Side-chain changes in a minibinder against a single-stranded DNA-binding protein

The target was a single-stranded DNA-binding protein from unclassified Zetaproteobacteria, of a class that coats and protects exposed DNA strands. The site lay across strands and loops, and the starting binder, a helical protein of 76 residues, faced it with its second and third helices. All structures and binding outcomes were computed, and none was measured in the laboratory.

Target sequence: MTAGLNQASLSGVLTEVRQRWTPDGSFALIAALSIARPELGAARASNQETQPIPLRAAGKVAEALSRLEGKGVAVRGILRRRYYSRDNTPHWGQVEIWVEECHPIQVQEEEHG

Starting binder sequence: MREFYEMLYRKYREGGFSEREAEVMAEDFEEDYDDMKDYLRRRGQPADPSNPEYRRLFEDAKRSYLQQFEERLRRR

Backbone model:
Amino acid sequence: MTAGLNQASLSGVLTEVRQRWTPDGSFALIAALSIARPELGAARASNQETQPIPLRAAGKVAEALSRLEGKGVAVRGILRRRYYSRDNTPHWGQVEIWVEECHPIQVQEEEHG
Amino acid sequence: MREFYEMLYRKYREGGFSEREAEVMAEDFEEDYDDMKDYLRRRGQPADPSNPEYRRLFEDAKRSYLQQFEERLRRR
Repeated sequence: MTAGLNQASLSGVLTEVRQRWTPDGSFALIAALSIARPELGAARASNQETQPIPLRAAGKVAEALSRLEGKGVAVRGILRRRYYSRDNTPHWGQVEIWVEECHPIQVQEEEHG
Repeated sequence: MREFYEMLYRKYREGGFSEREAEVMAEDFEEDYDDMKDYLRRRGQPADPSNPEYRRLFEDAKRSYLQQFEERLRRR
């Protein structure tokens, strides 16, 4: 099956890091990447507002992220929506980035050049 | 499983967390439960209560989620 492109590359401040339970005891993590919220067209006002983008990772990538809470991080991965059944009714949950690679970066303050 | 996620949701709501926050935590558990069953099946083991490993993993996951709740409640 040939699918369209599914890639995400983002940078921002890593926040809300917490460990996720796994059945095999491997290390897994969820977090949020706080990034600038873009203006659309002539829209205005909250151009300095940030937004949390949900992240998920496992293994070595998760270990790397676990040490970077509060710091600037660049991530690359794919978009994935949560999906689960409740009372035999399927539900689509939030979109999150499954992180495939990450590295620390120097994140500039909004006003900082 | 259904009883636990409903209890988890209720605990968050009674703890003052929003519907959204409680929903996300219950969804996390439901997804992990599905992952647990898939993990056992890939290893050729029964994914039901007759399997001691299933019982151990299920109790471990429940404990992890209750500990997360207690920790988040303290941080409010």

The site comprised the target's loop residues R18, Q19, R20, W21, P23 and R82, and its strand residues I30, R56, Y84, S85 and R86. Each trial altered the binder and was compared with the working design, the best found up to that point.

In trial 1, Y to I at position 39, in the second helix, probably impaired binding. Isoleucine touched the target's P23 and D24, as tyrosine had, so the contacts did not explain the loss, although a flat ring may suit proline better. The change was dropped.

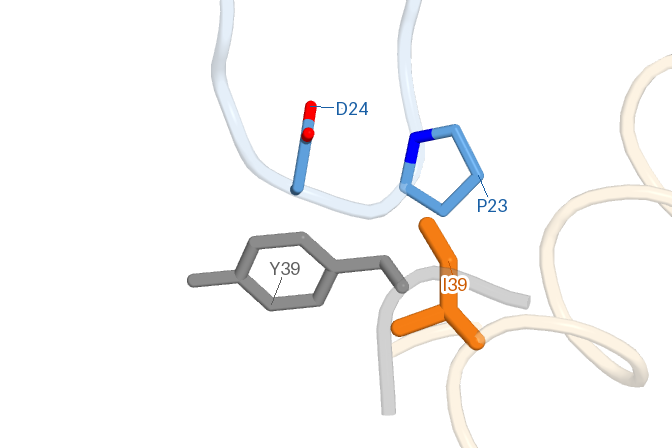
The Y to I change at position 39 beside the target's P23 and D24, with the old side chain gray, the new one orange and target residues blue. Dashes in these pictures mark polar contacts in a single prediction; only those that persist from model to model count as bonds in the text.

Trial 2 changed E to W at position 23, in the second helix, and predicted binding fell far below that of the working design. The glutamate had only grazed the target's R86, whereas tryptophan lay against the target's R20, T22, A28, I30, R56 and W98 in a different pose. The large ring apparently drew the binder into a poorer arrangement, and it was discarded.

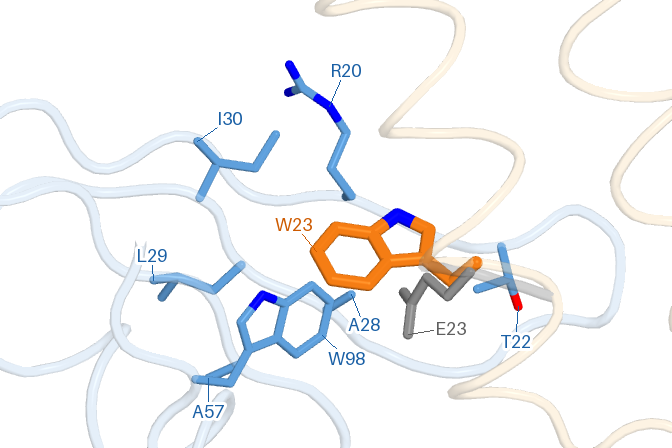
The E to W change at position 23, with the old binder laid onto the new pose, near target residues including R20, I30 and W98.

In trial 3, Y to W at position 39 with R to K at position 75 appeared to boost binding. Tryptophan kept the contact with the target's P23 and gave up D24, while position 75, in the third helix, had no steady contact before or after. The binder's D32 gained a hydrogen bond to the target's W21 backbone, and its D35 replaced D28 in a salt bridge with the target's R82. A broader ring against proline was a plausible cause, but neither change was tested alone. Both entered the working design.

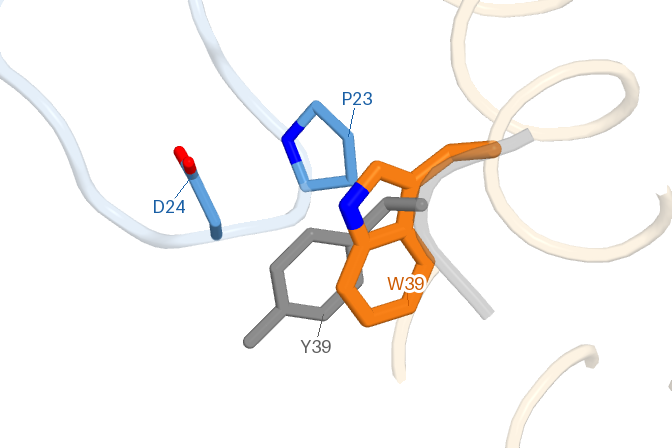
The Y to W change at position 39 beside the target's P23 and D24.

With A to L at position 61 in trial 4, predicted affinity was lost. Both side chains met the target's W21 from the third helix, and the unchanged contacts offered no explanation. Alanine stayed.

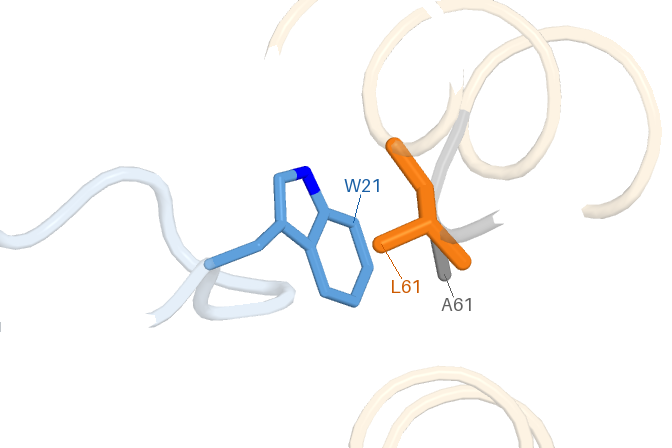
The A to L change at position 61 beside the target's W21.

When trial 5 introduced M to D at position 36 and D to N at position 60, predicted affinity fell sharply, and the binder could no longer be placed reliably. Methionine had rested against the target's W21, and aspartate had hydrogen-bonded to it. A charge beside the ring and a weaker hydrogen-bond acceptor could each have been costly. Neither was kept.

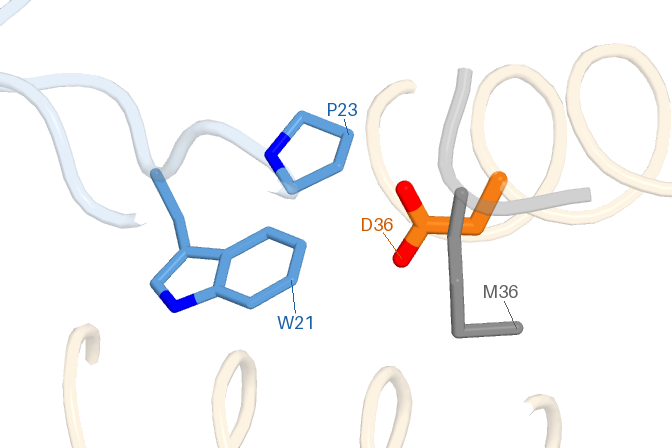
The M to D change at position 36 with the target's W21 and P23.

In trial 6, D to M at position 28 with R to E at position 72 probably weakened binding. The aspartate had formed a salt bridge with the target's R18 and a backbone hydrogen bond with R20, whereas methionine merely leaned on the target's R20 and I30. E72 made its own bridge to R18, but the binder's E31 and Y65 lost their bonds to R20. The new charge pair seemingly could not repay the disturbed network, and both changes were dropped.

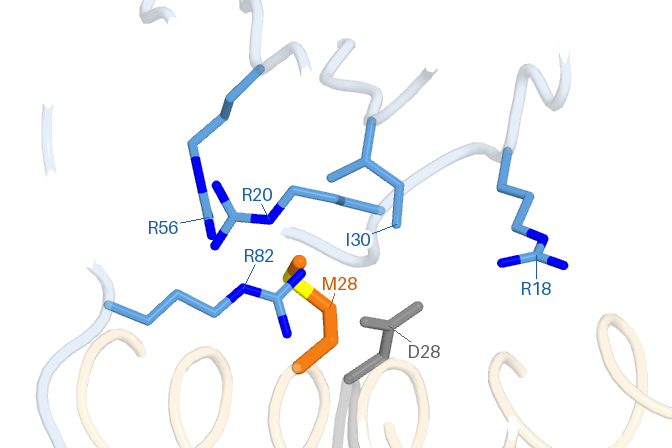
The D to M change at position 28 among the target's R18, R20, I30, R56 and R82.

Trial 7 combined E to N at position 31 with D to E at position 32, and binding was predicted to be much worse than in the working design. Neutral asparagine stayed against the target's R82 but lost the salt bridges to R20, R56 and R82. The longer E32 still paired with the target's R20 but left W21. Charge at one position and reach at the other may both have mattered, and the pair was set aside.

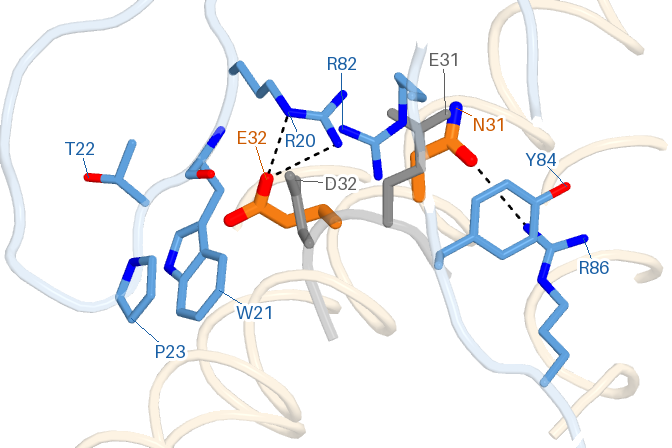
The E to N change at position 31 and D to E at position 32, near target residues including R20, W21 and R82.

In trial 8, E to Y at position 30 appeared neutral for predicted binding. The glutamate's salt bridge with the target's R86 gave way to a ring lying against Y84 and R86, suggesting that the bridge was replaceable. The working design remained as it was.

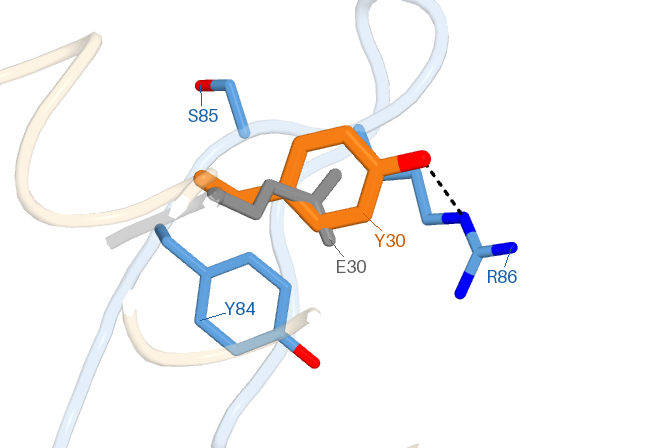
The E to Y change at position 30 beside the target's Y84, S85 and R86.

As a result of Y to F at position 65 in trial 9, computed affinity declined. Tyrosine had hydrogen-bonded to the target's R20, while phenylalanine made no lasting contact. The hydroxyl was presumably what tied this third-helix ring to the target, and tyrosine was retained.

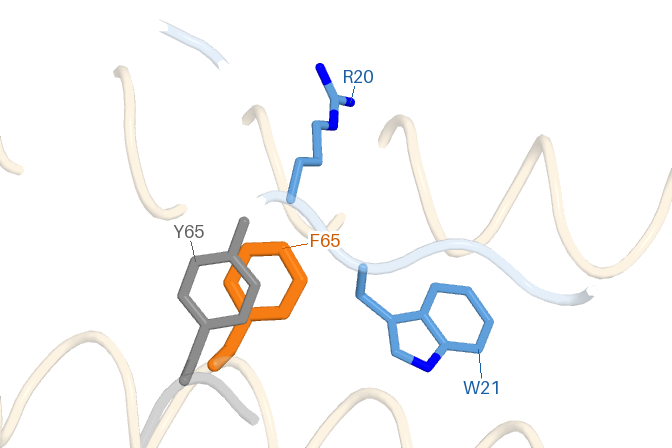
The Y to F change at position 65 beside the target's R20 and W21.

When M to Q at position 25 was introduced in trial 10, predicted affinity fell. Methionine had lain against the target's R18, which glutamine only brushed, and the binder's D28 lost its salt bridge to that arginine. The flexible amide may have supported R18 less well, so methionine stayed.

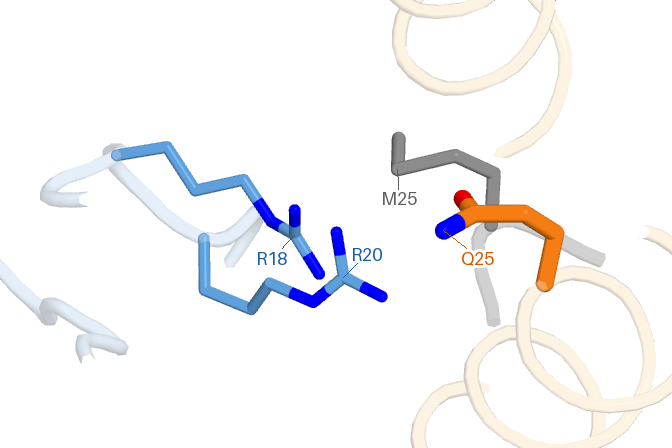
The M to Q change at position 25 beside the target's R18 and R20.

In trial 11, M to L at position 36 with R to H at position 72 probably impaired binding. Leucine still touched the target's W21, and histidine, like arginine, hardly reached R18. These similar contacts left the cause unclear, and neither change was adopted.

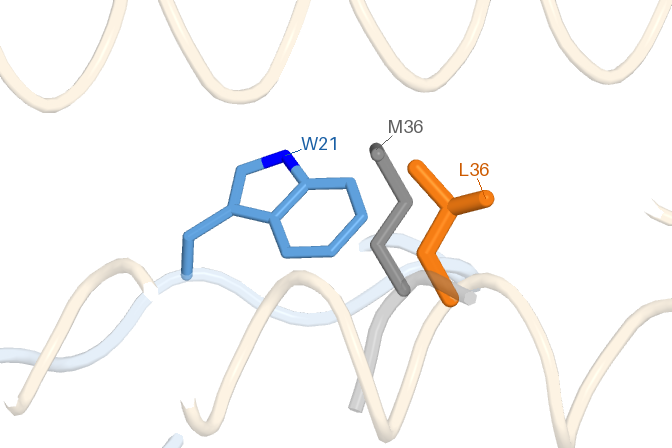
The M to L change at position 36 beside the target's W21.

Trial 12 changed D to R at position 35, and binding was expected to be weaker than in the working design. A salt bridge with the target's R82 was replaced by a positive charge close to its R20 and R56. Repulsion was the likely cause, since the same bridge had lapsed in trial 8 without evident cost. Aspartate was kept.

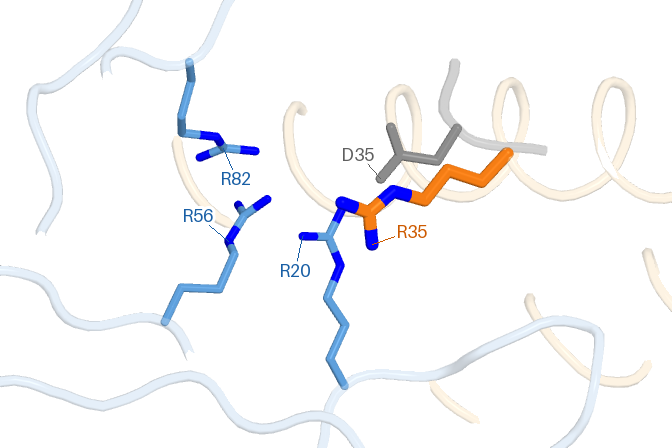
The D to R change at position 35 among the target's R20, R56 and R82.

In trial 13, D to Q at position 32 with D to N at position 34 appeared to compromise binding severely, leaving no dependable modelled pose. D32 had paired with the target's R20 and held W21 by both ring and backbone, while D34 had only skirted Y84 and S85. The contacts pointed to position 32, but the pair removed two negative charges and their effects were not separated. Both were discarded.

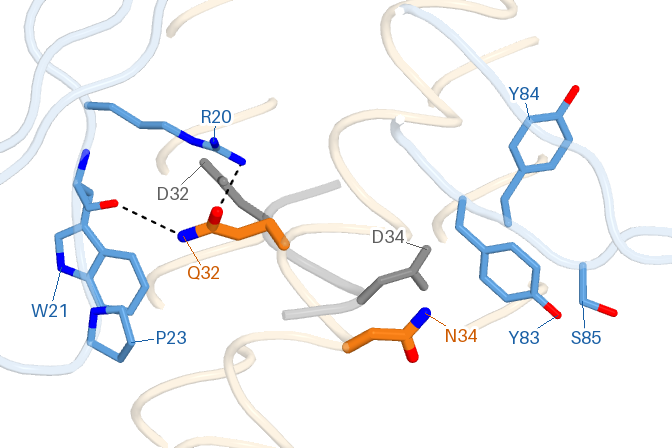
The D to Q change at position 32 and D to N at position 34, near target residues including R20, W21, Y84 and S85.

With S to F at position 64 in trial 14, predicted affinity was gained. Serine had touched only the target's W21, whereas phenylalanine spread across Q19, R20 and W21, and the binder's Y65 also came to rest against W21. The ring probably covered loop surface that serine had left open. This change joined the working design.

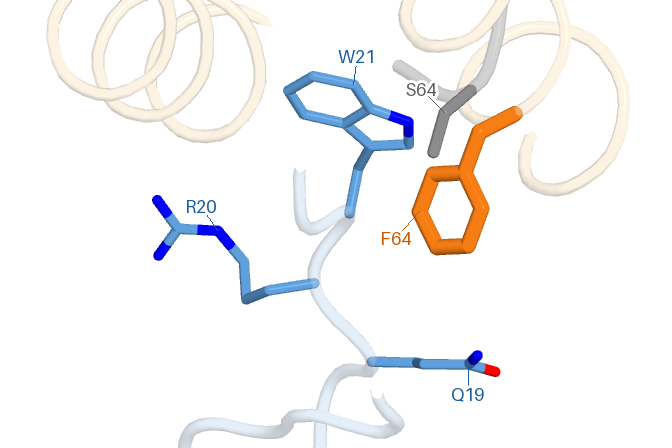
The S to F change at position 64 beside the target's Q19, R20 and W21.

When trial 15 put in E to R at position 31, predicted affinity fell. Arginine still lay against the target's R82, but now as a like charge, and the salt bridges with R20, R56 and R82 disappeared. This single change supported the need for an acid here, and glutamate stayed.

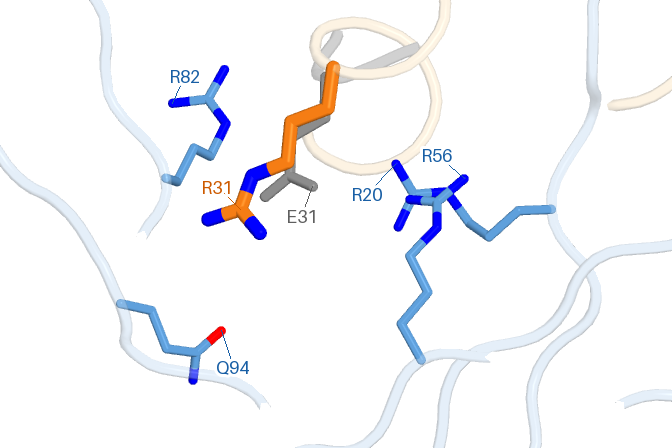
The E to R change at position 31 among the target's R20, R56, R82 and Q94.

In trial 16, M to H at position 25 with E to R at position 30 probably made no difference to binding. Histidine preserved the contact with the target's R18 that glutamine had largely lost. Arginine replaced the bridge to the target's R86 with a nearby like charge, again suggesting a tolerant position, although the two effects might have offset each other. Neither was carried forward.

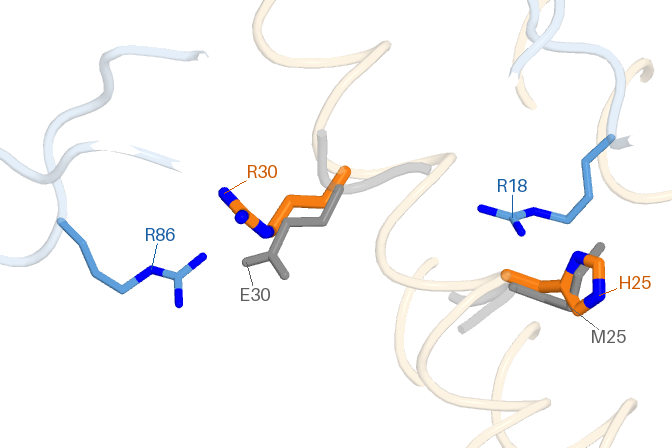
The M to H change at position 25 and E to R at position 30, with the target's R18 and R86.

Trial 17 repeated A to L at position 61, now alongside the binder's F64, and predicted binding was about equal to that of the working design. Leucine again met the target's W21, while the binder's Y65 lost its contacts with R20 and W21. The contacts did not show why leucine fared better than in trial 4, but its effect seemed to depend on its surroundings. Alanine remained.

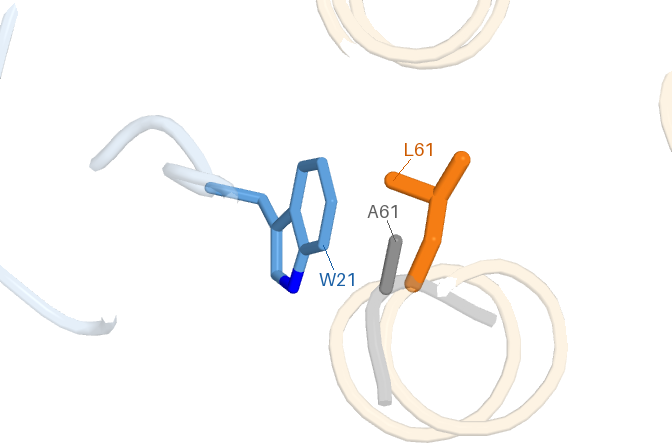
The A to L change at position 61 next to the target's W21.

In trial 18, E to R at position 31 with L to I at position 57 appeared to weaken binding greatly. Arginine again forfeited the salt bridges and sat close to the target's R82, while isoleucine, like leucine, touched the target's W21 and P23. Because the loss exceeded that from arginine alone, isoleucine probably added to it, perhaps because its branched shape suits a helix less well. Both were dropped.

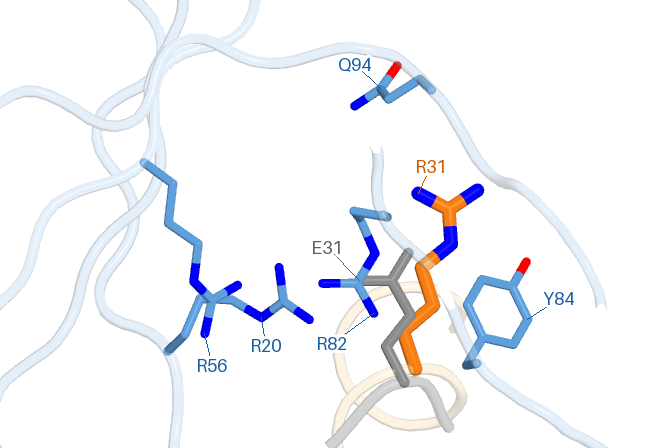
The E to R change at position 31 with the target's R20, R56, R82, Y84 and Q94.

The best design overall was that of trial 14, carrying Y to W at position 39, S to F at position 64 and R to K at position 75. It was predicted to bind far better than the starting design, with a confidently modelled interface.

Final binder sequence: MREFYEMLYRKYREGGFSEREAEVMAEDFEEDYDDMKDWLRRRGQPADPSNPEYRRLFEDAKRFYLQQFEERLRKR

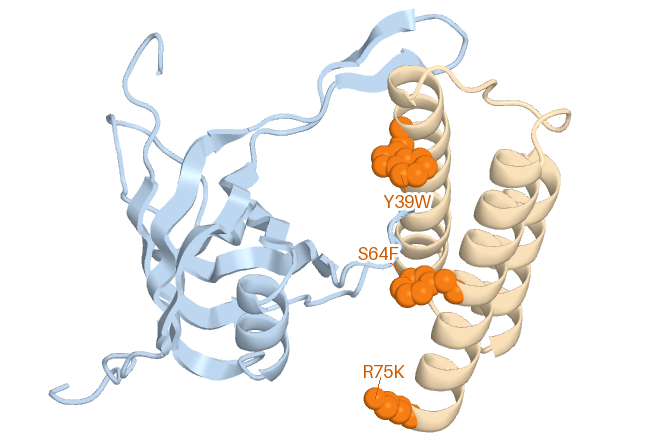
The whole final complex, with the target pale blue, the binder pale orange and the side chains that differ from the start shown as orange spheres.

Taken together, the predictions favored an acidic second helix facing the target's arginines. The binder's E31 bridged R20, R56 and R82, supported by D28 toward R18 and R20, D32 toward R20 and the W21 backbone, and D35 toward R82. Around the target's loop from Q19 to P23, they favored aromatic and nonpolar cover, with the binder's F64 the clearest gain, W39 a likely one, and M36, L57 and A61 completing the surface. Hydrogen bonds came from the binder's D60 and the hydroxyl of Y65, while position 25 seemed to need a side chain able to lie against the target's R18. Position 30 was comparatively permissive.

The predictions disfavored arginine at binder positions 31 and 35, tryptophan at 23, isoleucine at 39, glutamine at 25 and phenylalanine at 65, and leucine at 61 offered no benefit. Every variant that replaced the acid at 28, 32 or 60, or the methionine at 36, also fared worse, although each carried a second change. The favored binder thus kept its acids among the target's arginines and laid broad rings along the loop bearing W21.